# Substitutions in an antibody Fv against a Streptomyces nuclear transport factor 2 family protein

The starting design is an antibody Fv that sits across a helix and neighbouring strands of its target, a nuclear transport factor 2 family protein from Streptomyces. All structures and binding effects described here come from prediction, not from laboratory measurement.

Target sequence: MTDTTDTTDTTDTTPVGVFNRCMELLLVNDIPTFLTLVHPDAVMEFPFTPPGRPRRIEGGEAVREYFMNYSRMMGTSEVTDLTVHETKDPEVLVIEFAGTSTATATGEQVDLAFVSVLRVRDGLVLHYRDYWNPLTTLALSNEALPGAEV

Starting design: VH: EVQLVQSGAEVKKPGASVKVSCKASGYTFHLYYSHWVRQAPGQGLEWIGGILFHTGNTKYRQKFQGRVTMTADTSTSTVYMELSSLRSEDTAVYYCARFPFLRITHPGQRPDEVWGQGTLVTVSS VL: DVQVTQSPSSLSASVGDRVTITCRSSQSLRGFLGSNKLSWYLHKPGKAPQLLIYEASNRDSGVPDRFSGSGSGTDFTLTISSLQPEDFATYYCMQSKNSPLTFGQGTKVEIK

Predicted complex (target, then binder):
């Protein structure tokens, strides 16, 4: 049995529309539906990732595996500001995110802020580059910086 | 274009409850905040509470905590506000409003904020 | 809770007058990403509130350019450069930086 999406339910296939839909699905942890919006050749990049985590994930299968572990690593998060900048390239968005999350180990709130660059083509996420602050990851996991006394 | 259509006027006795609906017409599911604001006769605008539509997460102004419940039905694109233990000072016009989750900067700025037409709730014995 | 206070509470004016309404917040309304979370509304009896200005200074779509907003942080101003007959209404500022969302007490603009 094939799962055929009804094309008569027209969704906004612009990059802003696709990004909004992705956020809807990720916020309710509907990973299977979210992955239908990911291009089979999709690439994800994390240029500032700390050692031991991937900097680049190529292909829809690898992206699928990444997201199947998505909710296991994070505590509760709240978005407090989400700004989308449309660019002169109609496929590309720049996204600024601000929010809070609860550090799993300590229960303390951690401020989140990052910038992402997203390319959407033919209604699908093709390339996502996430410039998140690795100090945020360390704070959420209660890990010390290399060489720090605390 | 998104329109918010609210249920019709209601007349209630003190101590009763009222449930006002707010339906978005013809729109695909998108992230938005749905807020409820009221205006009693001779008074200013007062925020009651809000709900993040797709998650069902709510926040209420403290004076309404325990008397108000907001819910969302994603299958019908409808948000409900129920206010219990009604008193005469709850007589007001109740508005729903949809506020954007995403702030989009030009050149493709989109109209994001939409208000319902209002629902008069009259509480009288 | 963040309080916002408008001044004046009411004013009388004639068509063509310049009108200035102020809004002062008990806390800074600047969000983490720098935007000021203050909006201005026009409200007439029997109608829904109409958004005029968002993020302190941006006119909503279709709002005439005689309406302008300014200010940042805690002090904000709505200016109507030349009052028109349809502008006689009550005006509200509203902060949306923190829950609960709070409105100013309103400024009623009346015909002199």
């Amino acid at each position: 049995m094939t799962d055929t999406t009804d094309t008569t339910d027209t969704t906004d296939t612009t990059p802003v529309g696709v990004f909004n839909r992705c956020m809807e699905l990720l916020l309710v942890n509907d990973i299977p539906t979210f992955l239908t919006l990911v291009h089979p050749d999709a690439v994800m990049e994390f240029p500032f990732t700390p050692p031991g985590r991937p900097r680049r994930i190529e292909g829809g299968e690898a992206v699928r595996e990444y997201f199947m572990n998505y909710s296991r690593m994070m505590g509760t998060s709240e978005v407090t500001d989400l700004t989308v900048h449309e660019t002169k390239d109609p496929e590309v968005l720049v996204i600024e995110f601000a929010g809070t999350s609860t550090a799993t180990a300590t229960g303390e709130q951690v401020d989140l802020a990052f910038v992402s660059v997203l390319r959407v083509r033919d209604g699908l996420v093709l390339h996502y580059r996430d410039y998140w602050n690795p100090l945020t990851t360390l704070a959420l996991s209660n890990e010390a910086l290399p060489g720090a006394e605390v | 274009e998104v329109q918010l259509v609210q249920s019709g006027a209601e007349v209630k006795k003190p101590g009763a409850s009222v449930k006002v609906s707010c339906k978005a017409s013809g729109y695909t599911f998108h992230l938005y905040y749905s807020h409820w604001v009221r205006q009693a006769p001779g008074q200013g605008l007062e925020w009651i509470g809000g709900i993040l539509f797709h998650t069902g997460n709510t926040k209420y102004r403290q004076k309404f905590q325990g008397r108000v419940t907001m819910t969302a039905d994603t299958s019908t694109s409808t948000v409900y506000m129920e206010l219990s233990s009604l008193r005469s000072e709850d007589t007001a016009v109740y508005y729903c409003a949809r506020f954007p989750f995403l702030r989009i900067t030009h050149p493709g700025q989109r109209p994001d904020e939409v208000w319902g037409q209002g629902t008069l709730v009259t509480v009288s014995s | 809770d963040v309080q916002v206070t408008q001044s004046p509470s009411s004013l009388s004016a004639s068509v063509g007058d310049r009108v200035t309404i102020t809004c002062r917040s008990s806390q800074s309304l600047r969000g983490f990403l720098g935007s000021n979370k203050l909006s201005w509304y026009l409200h007439k009896p029997g109608k829904a509130p109409q958004l005029l200005i968002y993020e302190a200074s941006n006119r909503d779509s279709g709002v005439p350019d005689r309406f302008s907003g300014s200010g940042s942080g805690t002090d904000f101003t709505l200016t109507i450069s030349s009052l028109q007959p349809e502008d006689f209404a009550t005006y509200y500022c509203m902060q949306s930086k923190n829950s609960p969302l709070t409105f100013g007490q309103g400024t009623k603009v009346e015909i002199k």

Residues are numbered sequentially along each chain, not by an antibody scheme. Binder residues are labelled heavy or light; the others belong to the target.

CDR-H3 forms the centre of the interface. The backbone of heavy Arg103 and Thr105 hydrogen-bonds to the target strand at Leu82 and Val84, while heavy Phe101 and Leu102 lie against largely hydrophobic residues of that strand and the helix. CDR-H1 and heavy His54 cover the helix around Glu24 and Val28, and light Phe32 and Leu33 rest on the strands around Ala98. Salt bridges join heavy Lys59 to Glu78 and light Lys37 to Asp81.

Each trial modifies the best design so far, called the template, and is compared with it.

## 1. Heavy T105A and R110L

With heavy T105A and R110L, both in CDR-H3, predicted binding is essentially unchanged, and neither is kept. Heavy Ala105 lacks the hydroxyl that bonded to His85, but still touches that residue and retains the backbone bond to Val84. Heavy position 110 has no stable contact in either form. The hydroxyl appears dispensable here, although a new contact between heavy Phe101 and Met23 may offset its loss.

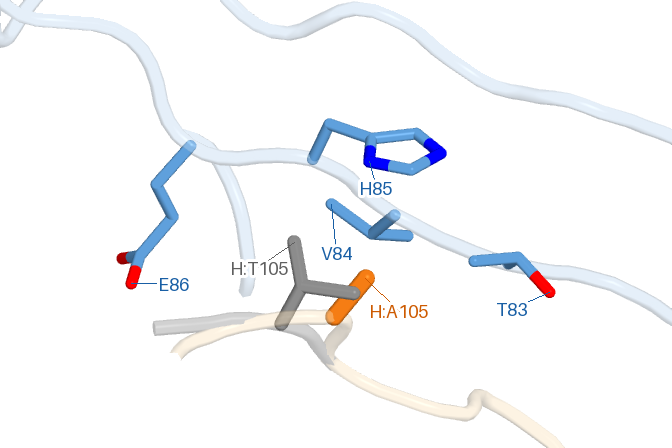
Heavy T105A beside target Thr83, Val84, His85 and Glu86, with the old side chain gray, the new one orange and target residues blue. Only one of the repeated predictions is pictured each time, with dashes for its possible hydrogen bonds; the text counts only contacts that most of the models share.

## 2. Heavy L31V and R103Y

Predicted affinity falls with heavy L31V and R103Y, so the template stands. In CDR-H1, heavy Leu31 lies against Met23, Glu24 and Leu27, while heavy Arg103 pairs with the target strand through its backbone. The variant cannot be placed reliably, leaving its contacts unknown. A shorter valine may fit the helix poorly, but the tyrosine could equally be responsible.

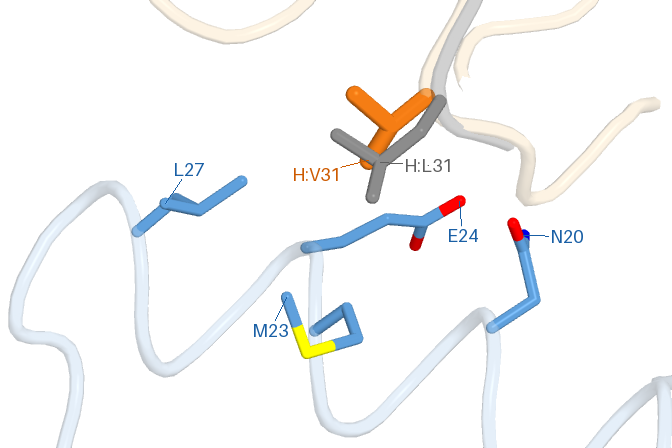
Heavy L31V, superimposed on the template's pose, near target Asn20, Met23, Glu24 and Leu27.

## 3. Heavy Y33L and K59A

Heavy Y33L and K59A are strongly disfavored by the calculation and are discarded. In the template, heavy Tyr33 of CDR-H1 only grazes Val79, and heavy Lys59 of CDR-H2 pairs with Glu78. No dependable complex emerges for the variant. Alanine cannot form the salt bridge, which is a plausible cause, though losing the aromatic ring might also unsettle the binding loops.

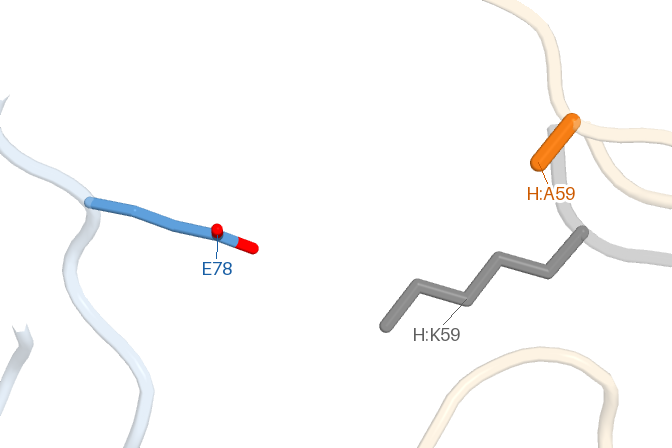
Heavy K59A beside target Glu78.

## 4. Heavy H54R and T105R

Heavy H54R and T105R leave computed binding about level and are not adopted. In a shifted pose, heavy Arg54 keeps the histidine's contact with Val28 and adds a salt bridge to Glu24. Heavy Arg105 loses the hydrogen bond to His85 but lies along Thr83 and His85, with its backbone bond intact. An extra salt bridge may bring little because charged groups must shed water to pair.

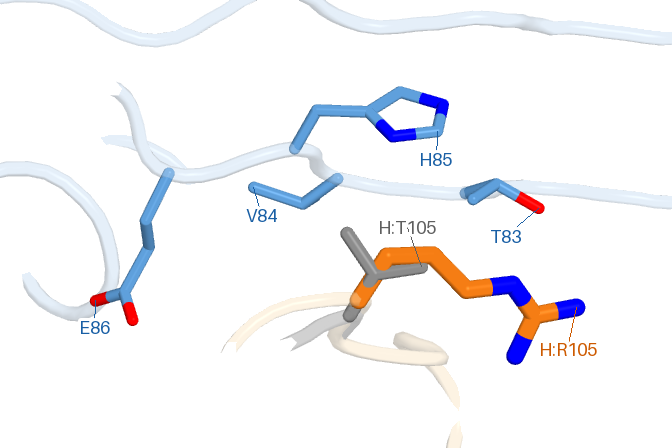
Heavy T105R beside target Thr83, Val84, His85 and Glu86.

## 5. Heavy L31D and light F32W

The variant carrying heavy L31D and light F32W is predicted to bind worse and is set aside. Its placement is too uncertain to assign contacts. Aspartate would put a negative charge near Glu24 and remove hydrophobic contact with Met23 and Leu27. In CDR-L1, tryptophan may be too bulky where light Phe32 meets Ala98 and Ala113. The two effects cannot be separated.

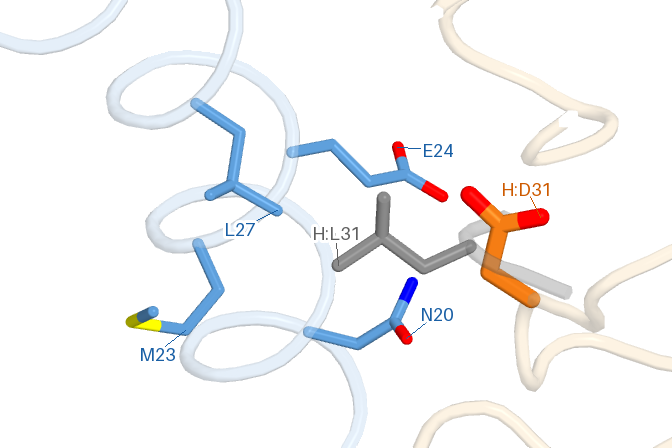
Heavy L31D near target Asn20, Met23, Glu24 and Leu27.

## 6. Heavy H54L and L102Y

Predicted affinity rises sharply with heavy H54L and L102Y, and this variant becomes the template. Heavy Tyr102 preserves the leucine's contacts with Phe19, Leu82 and Val84 and adds a hydrogen bond to Asn20. A ring tipped with a hydroxyl seems well suited to this hydrophobic patch with a polar rim. Heavy Leu54 touches Glu24 as well as Val28, while heavy Leu31 trades Met23 and Leu27 for Asn20. Either substitution, or both, may account for the gain.

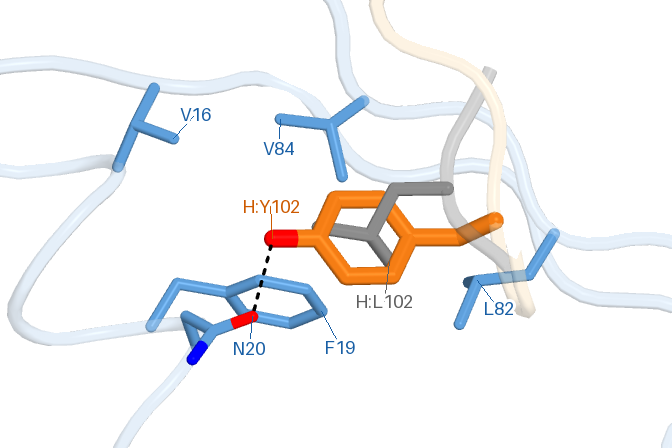
Heavy L102Y among target Val16, Phe19, Asn20, Leu82 and Val84.

## 7. Heavy R103T, T105I and H106E with light L33H

Combining heavy R103T, T105I and H106E with light L33H reduces predicted binding, and none is retained. The backbone bonds from heavy positions 103 and 105 survive, and the isoleucine adds contact with Thr83. Heavy Glu106, however, scarcely reaches Glu86, against which the histidine rested, perhaps because like charges repel. Light His33 keeps Glu96 but loses the leucine's contacts with Asp81 and Ala98. These losses around the strand pairing may explain the decline.

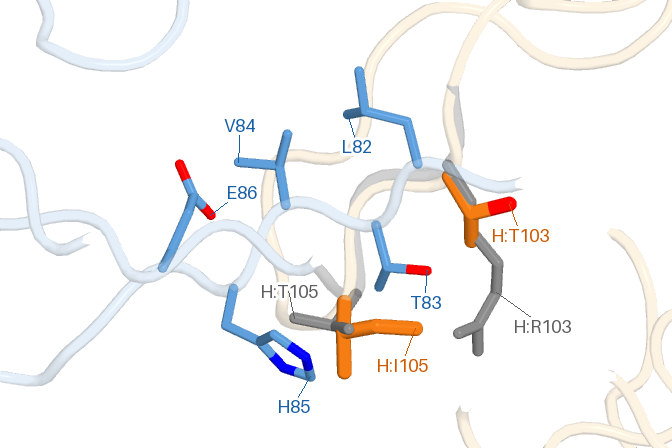
Heavy T105I and R103T along target residues Leu82 to Glu86.

## 8. Heavy H30K, I104V and T105S with light S35R

Computed binding goes up with heavy H30K, I104V and T105S plus light S35R, and all four enter the template. Where light Ser35 only brushed Asp81, arginine forms a salt bridge and also lies against Thr83. Heavy Ser105 hydrogen-bonds to His85, which the previous template's threonine merely touched. Heavy Val104 maintains contact with Glu86, whereas heavy Lys30 loses the backbone bond to Glu24.

Elsewhere, heavy Thr55 meets Leu27 and heavy Phe101 meets Met23. The new polar interactions along the strand are a reasonable explanation, but no single substitution can be credited.

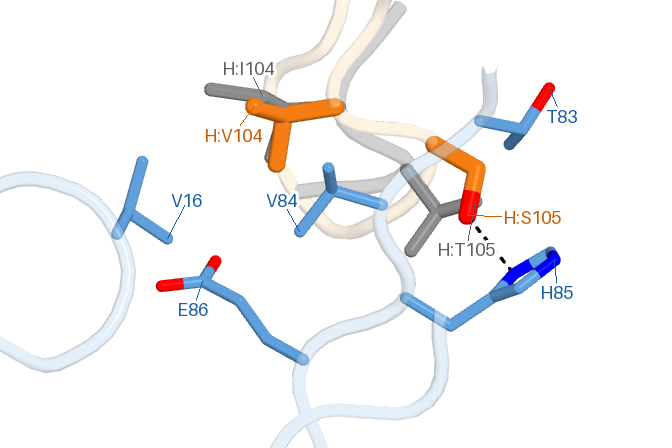
Heavy T105S and I104V near target Val16 and Thr83 to Glu86.

## 9. Heavy F101V and Y102I with light F32N and L33H

The calculation disfavors heavy F101V and Y102I together with light F32N and L33H, leaving the template as it is. Heavy Phe101 spans Met23, Leu27, Val79 and Leu82, whereas valine only skims the last two. Heavy Ile102 keeps the hydrophobic contacts and adds Met23, but loses the hydrogen bond to Asn20.

Light Asn32 and His33 gain hydrogen bonds to the backbone of target Leu112 and Phe97, respectively, although the histidine leaves Asp81 and Ala98. These gains may be too small to repay the removal of the central aromatic rings.

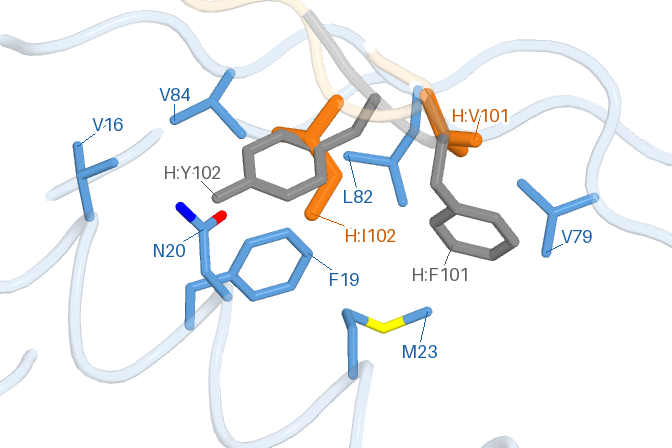
Heavy Y102I and F101V among target Phe19, Asn20, Met23, Val79, Leu82 and Val84.

## 10. Heavy T28S and D112L

Computed binding goes down with heavy T28S and D112L, so neither is carried forward. The positions, in CDR-H1 and CDR-H3 respectively, have no persistent target contact before or after. Heavy Val104 gains Val16 and heavy Leu31 loses Asn20, but the contacts do not clearly explain the result.

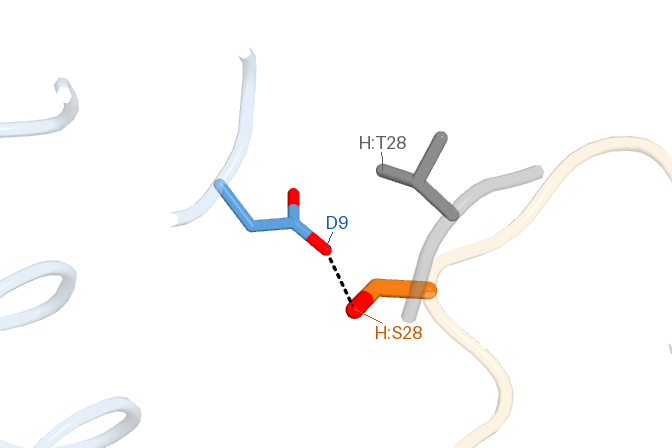
Heavy T28S and target Asp9, with the template superimposed on the variant's pose.

## 11. Heavy T28S and light G31N

Pairing heavy T28S with light G31N leaves predicted affinity about the same, and the template is retained. Heavy Ser28 again has no lasting contact. Light Asn31 hydrogen-bonds to Asp81, which the glycine did not engage. Light Glu55 also comes close to Asp81, and their repulsion may cancel the benefit.

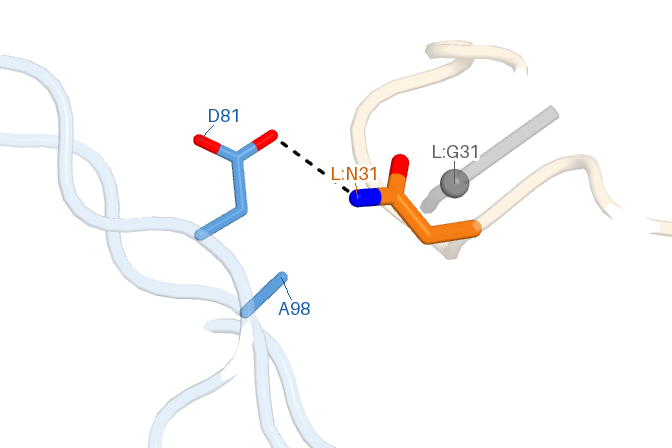
Light G31N near target Asp81 and Ala98.

## 12. Heavy T28S and H106P

Heavy T28S and H106P are neither favored nor disfavored by the calculation and are not kept. Heavy Ser28 remains unengaged, and heavy Pro106 only grazes Glu86, as the histidine does in this template. Heavy Val104 reaches Val16 and heavy Ser105 adds a backbone bond to Glu86, without evident benefit. The loop apparently tolerates a rigid residue here.

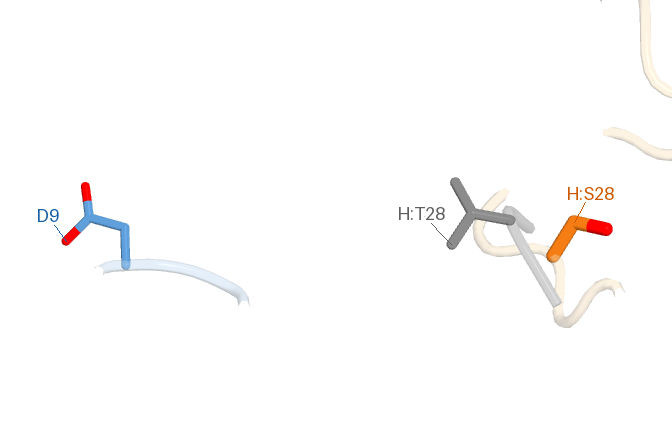
Heavy T28S shown with target Asp9.

## 13. Heavy T28S and F99R

Predicted binding is effectively unchanged by heavy T28S and F99R, and the template stays. Neither heavy position 28 nor heavy position 99, in CDR-H3, engages the target consistently in either form. Since heavy T28S appears in several neutral variants, heavy D112L is the likelier cause of the decline in trial 10, possibly through an effect on loop shape.

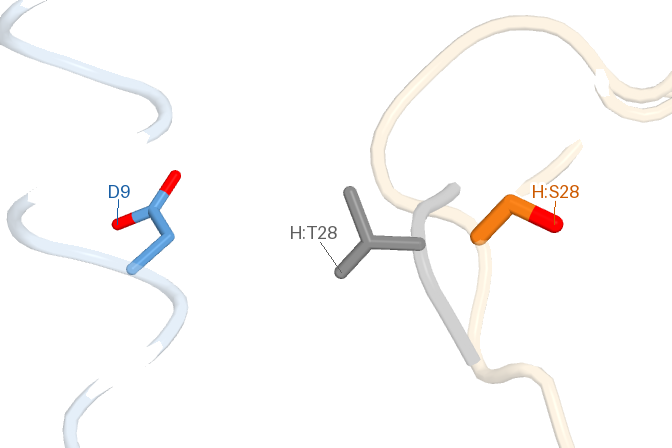
The heavy T28S site and target Asp9.

## 14. Heavy F101M and P107N

With heavy F101M and P107N, the Fv is predicted to bind about as well as the template, which remains in place. Heavy Met101 holds Leu27 and Val79 but gives up Met23 and Leu82, and heavy position 107 has no regular partner before or after. Heavy Arg103 gains Thr83, while heavy Leu54 loses Val28. A long, flexible hydrophobic side chain can apparently stand in for the ring.

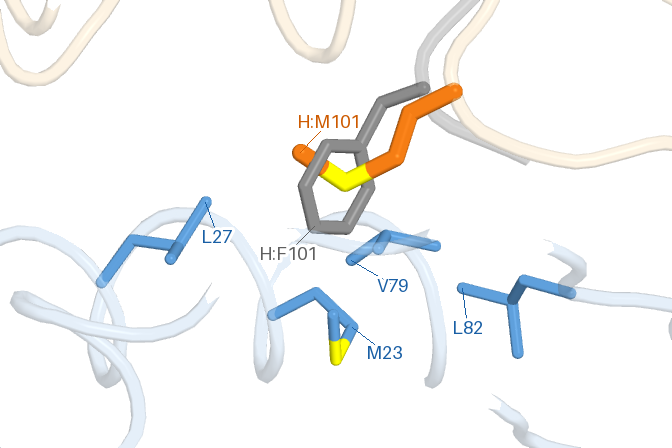
Heavy F101M among target Met23, Leu27, Val79 and Leu82.

## The resulting design and the target's preferences

The best design is the variant from trial 8, which is predicted to bind far better than the start and has a confidently modelled interface. It carries heavy H30K, H54L, L102Y, I104V and T105S, and light S35R.

Final design: VH: EVQLVQSGAEVKKPGASVKVSCKASGYTFKLYYSHWVRQAPGQGLEWIGGILFLTGNTKYRQKFQGRVTMTADTSTSTVYMELSSLRSEDTAVYYCARFPFYRVSHPGQRPDEVWGQGTLVTVSS VL: DVQVTQSPSSLSASVGDRVTITCRSSQSLRGFLGRNKLSWYLHKPGKAPQLLIYEASNRDSGVPDRFSGSGSGTDFTLTISSLQPEDFATYYCMQSKNSPLTFGQGTKVEIK

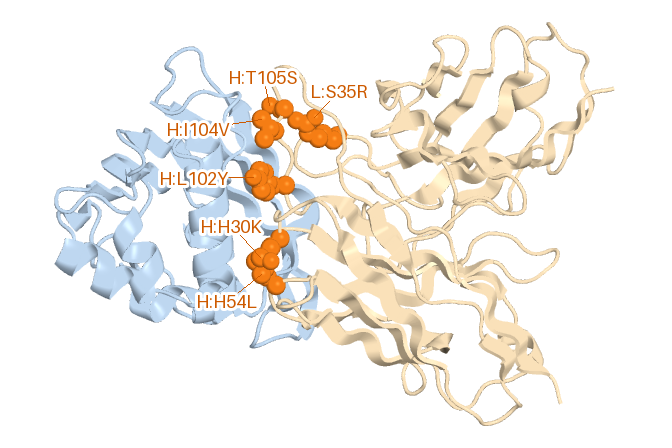
The final complex, with the target pale blue, the binder pale orange and side chains that differ from the start as orange spheres.

The predictions favor a CDR-H3 that pairs with target Leu82 and Val84 through the backbone of heavy positions 103 and 105, an arrangement that survives varied side chains. Beside it, they favor a large hydrophobic residue at heavy 101, either phenylalanine or methionine, and a tyrosine at heavy 102 that can reach Asn20. Around this centre, the preferred design sets heavy Leu31 and Leu54 against the helix and light Phe32 and Leu33 against the strands. It meets acidic Glu78 and Asp81 with heavy Lys59 and light Arg35.

Because substitutions come in groups, the cautions are inferences. The calculation disfavors combinations that shorten or charge heavy Leu31, shrink heavy Phe101 to valine, put histidine at light 33, bring an acid toward Glu86, or replace heavy Asp112 with leucine. It most strongly disfavors losing heavy Tyr33 and Lys59 together.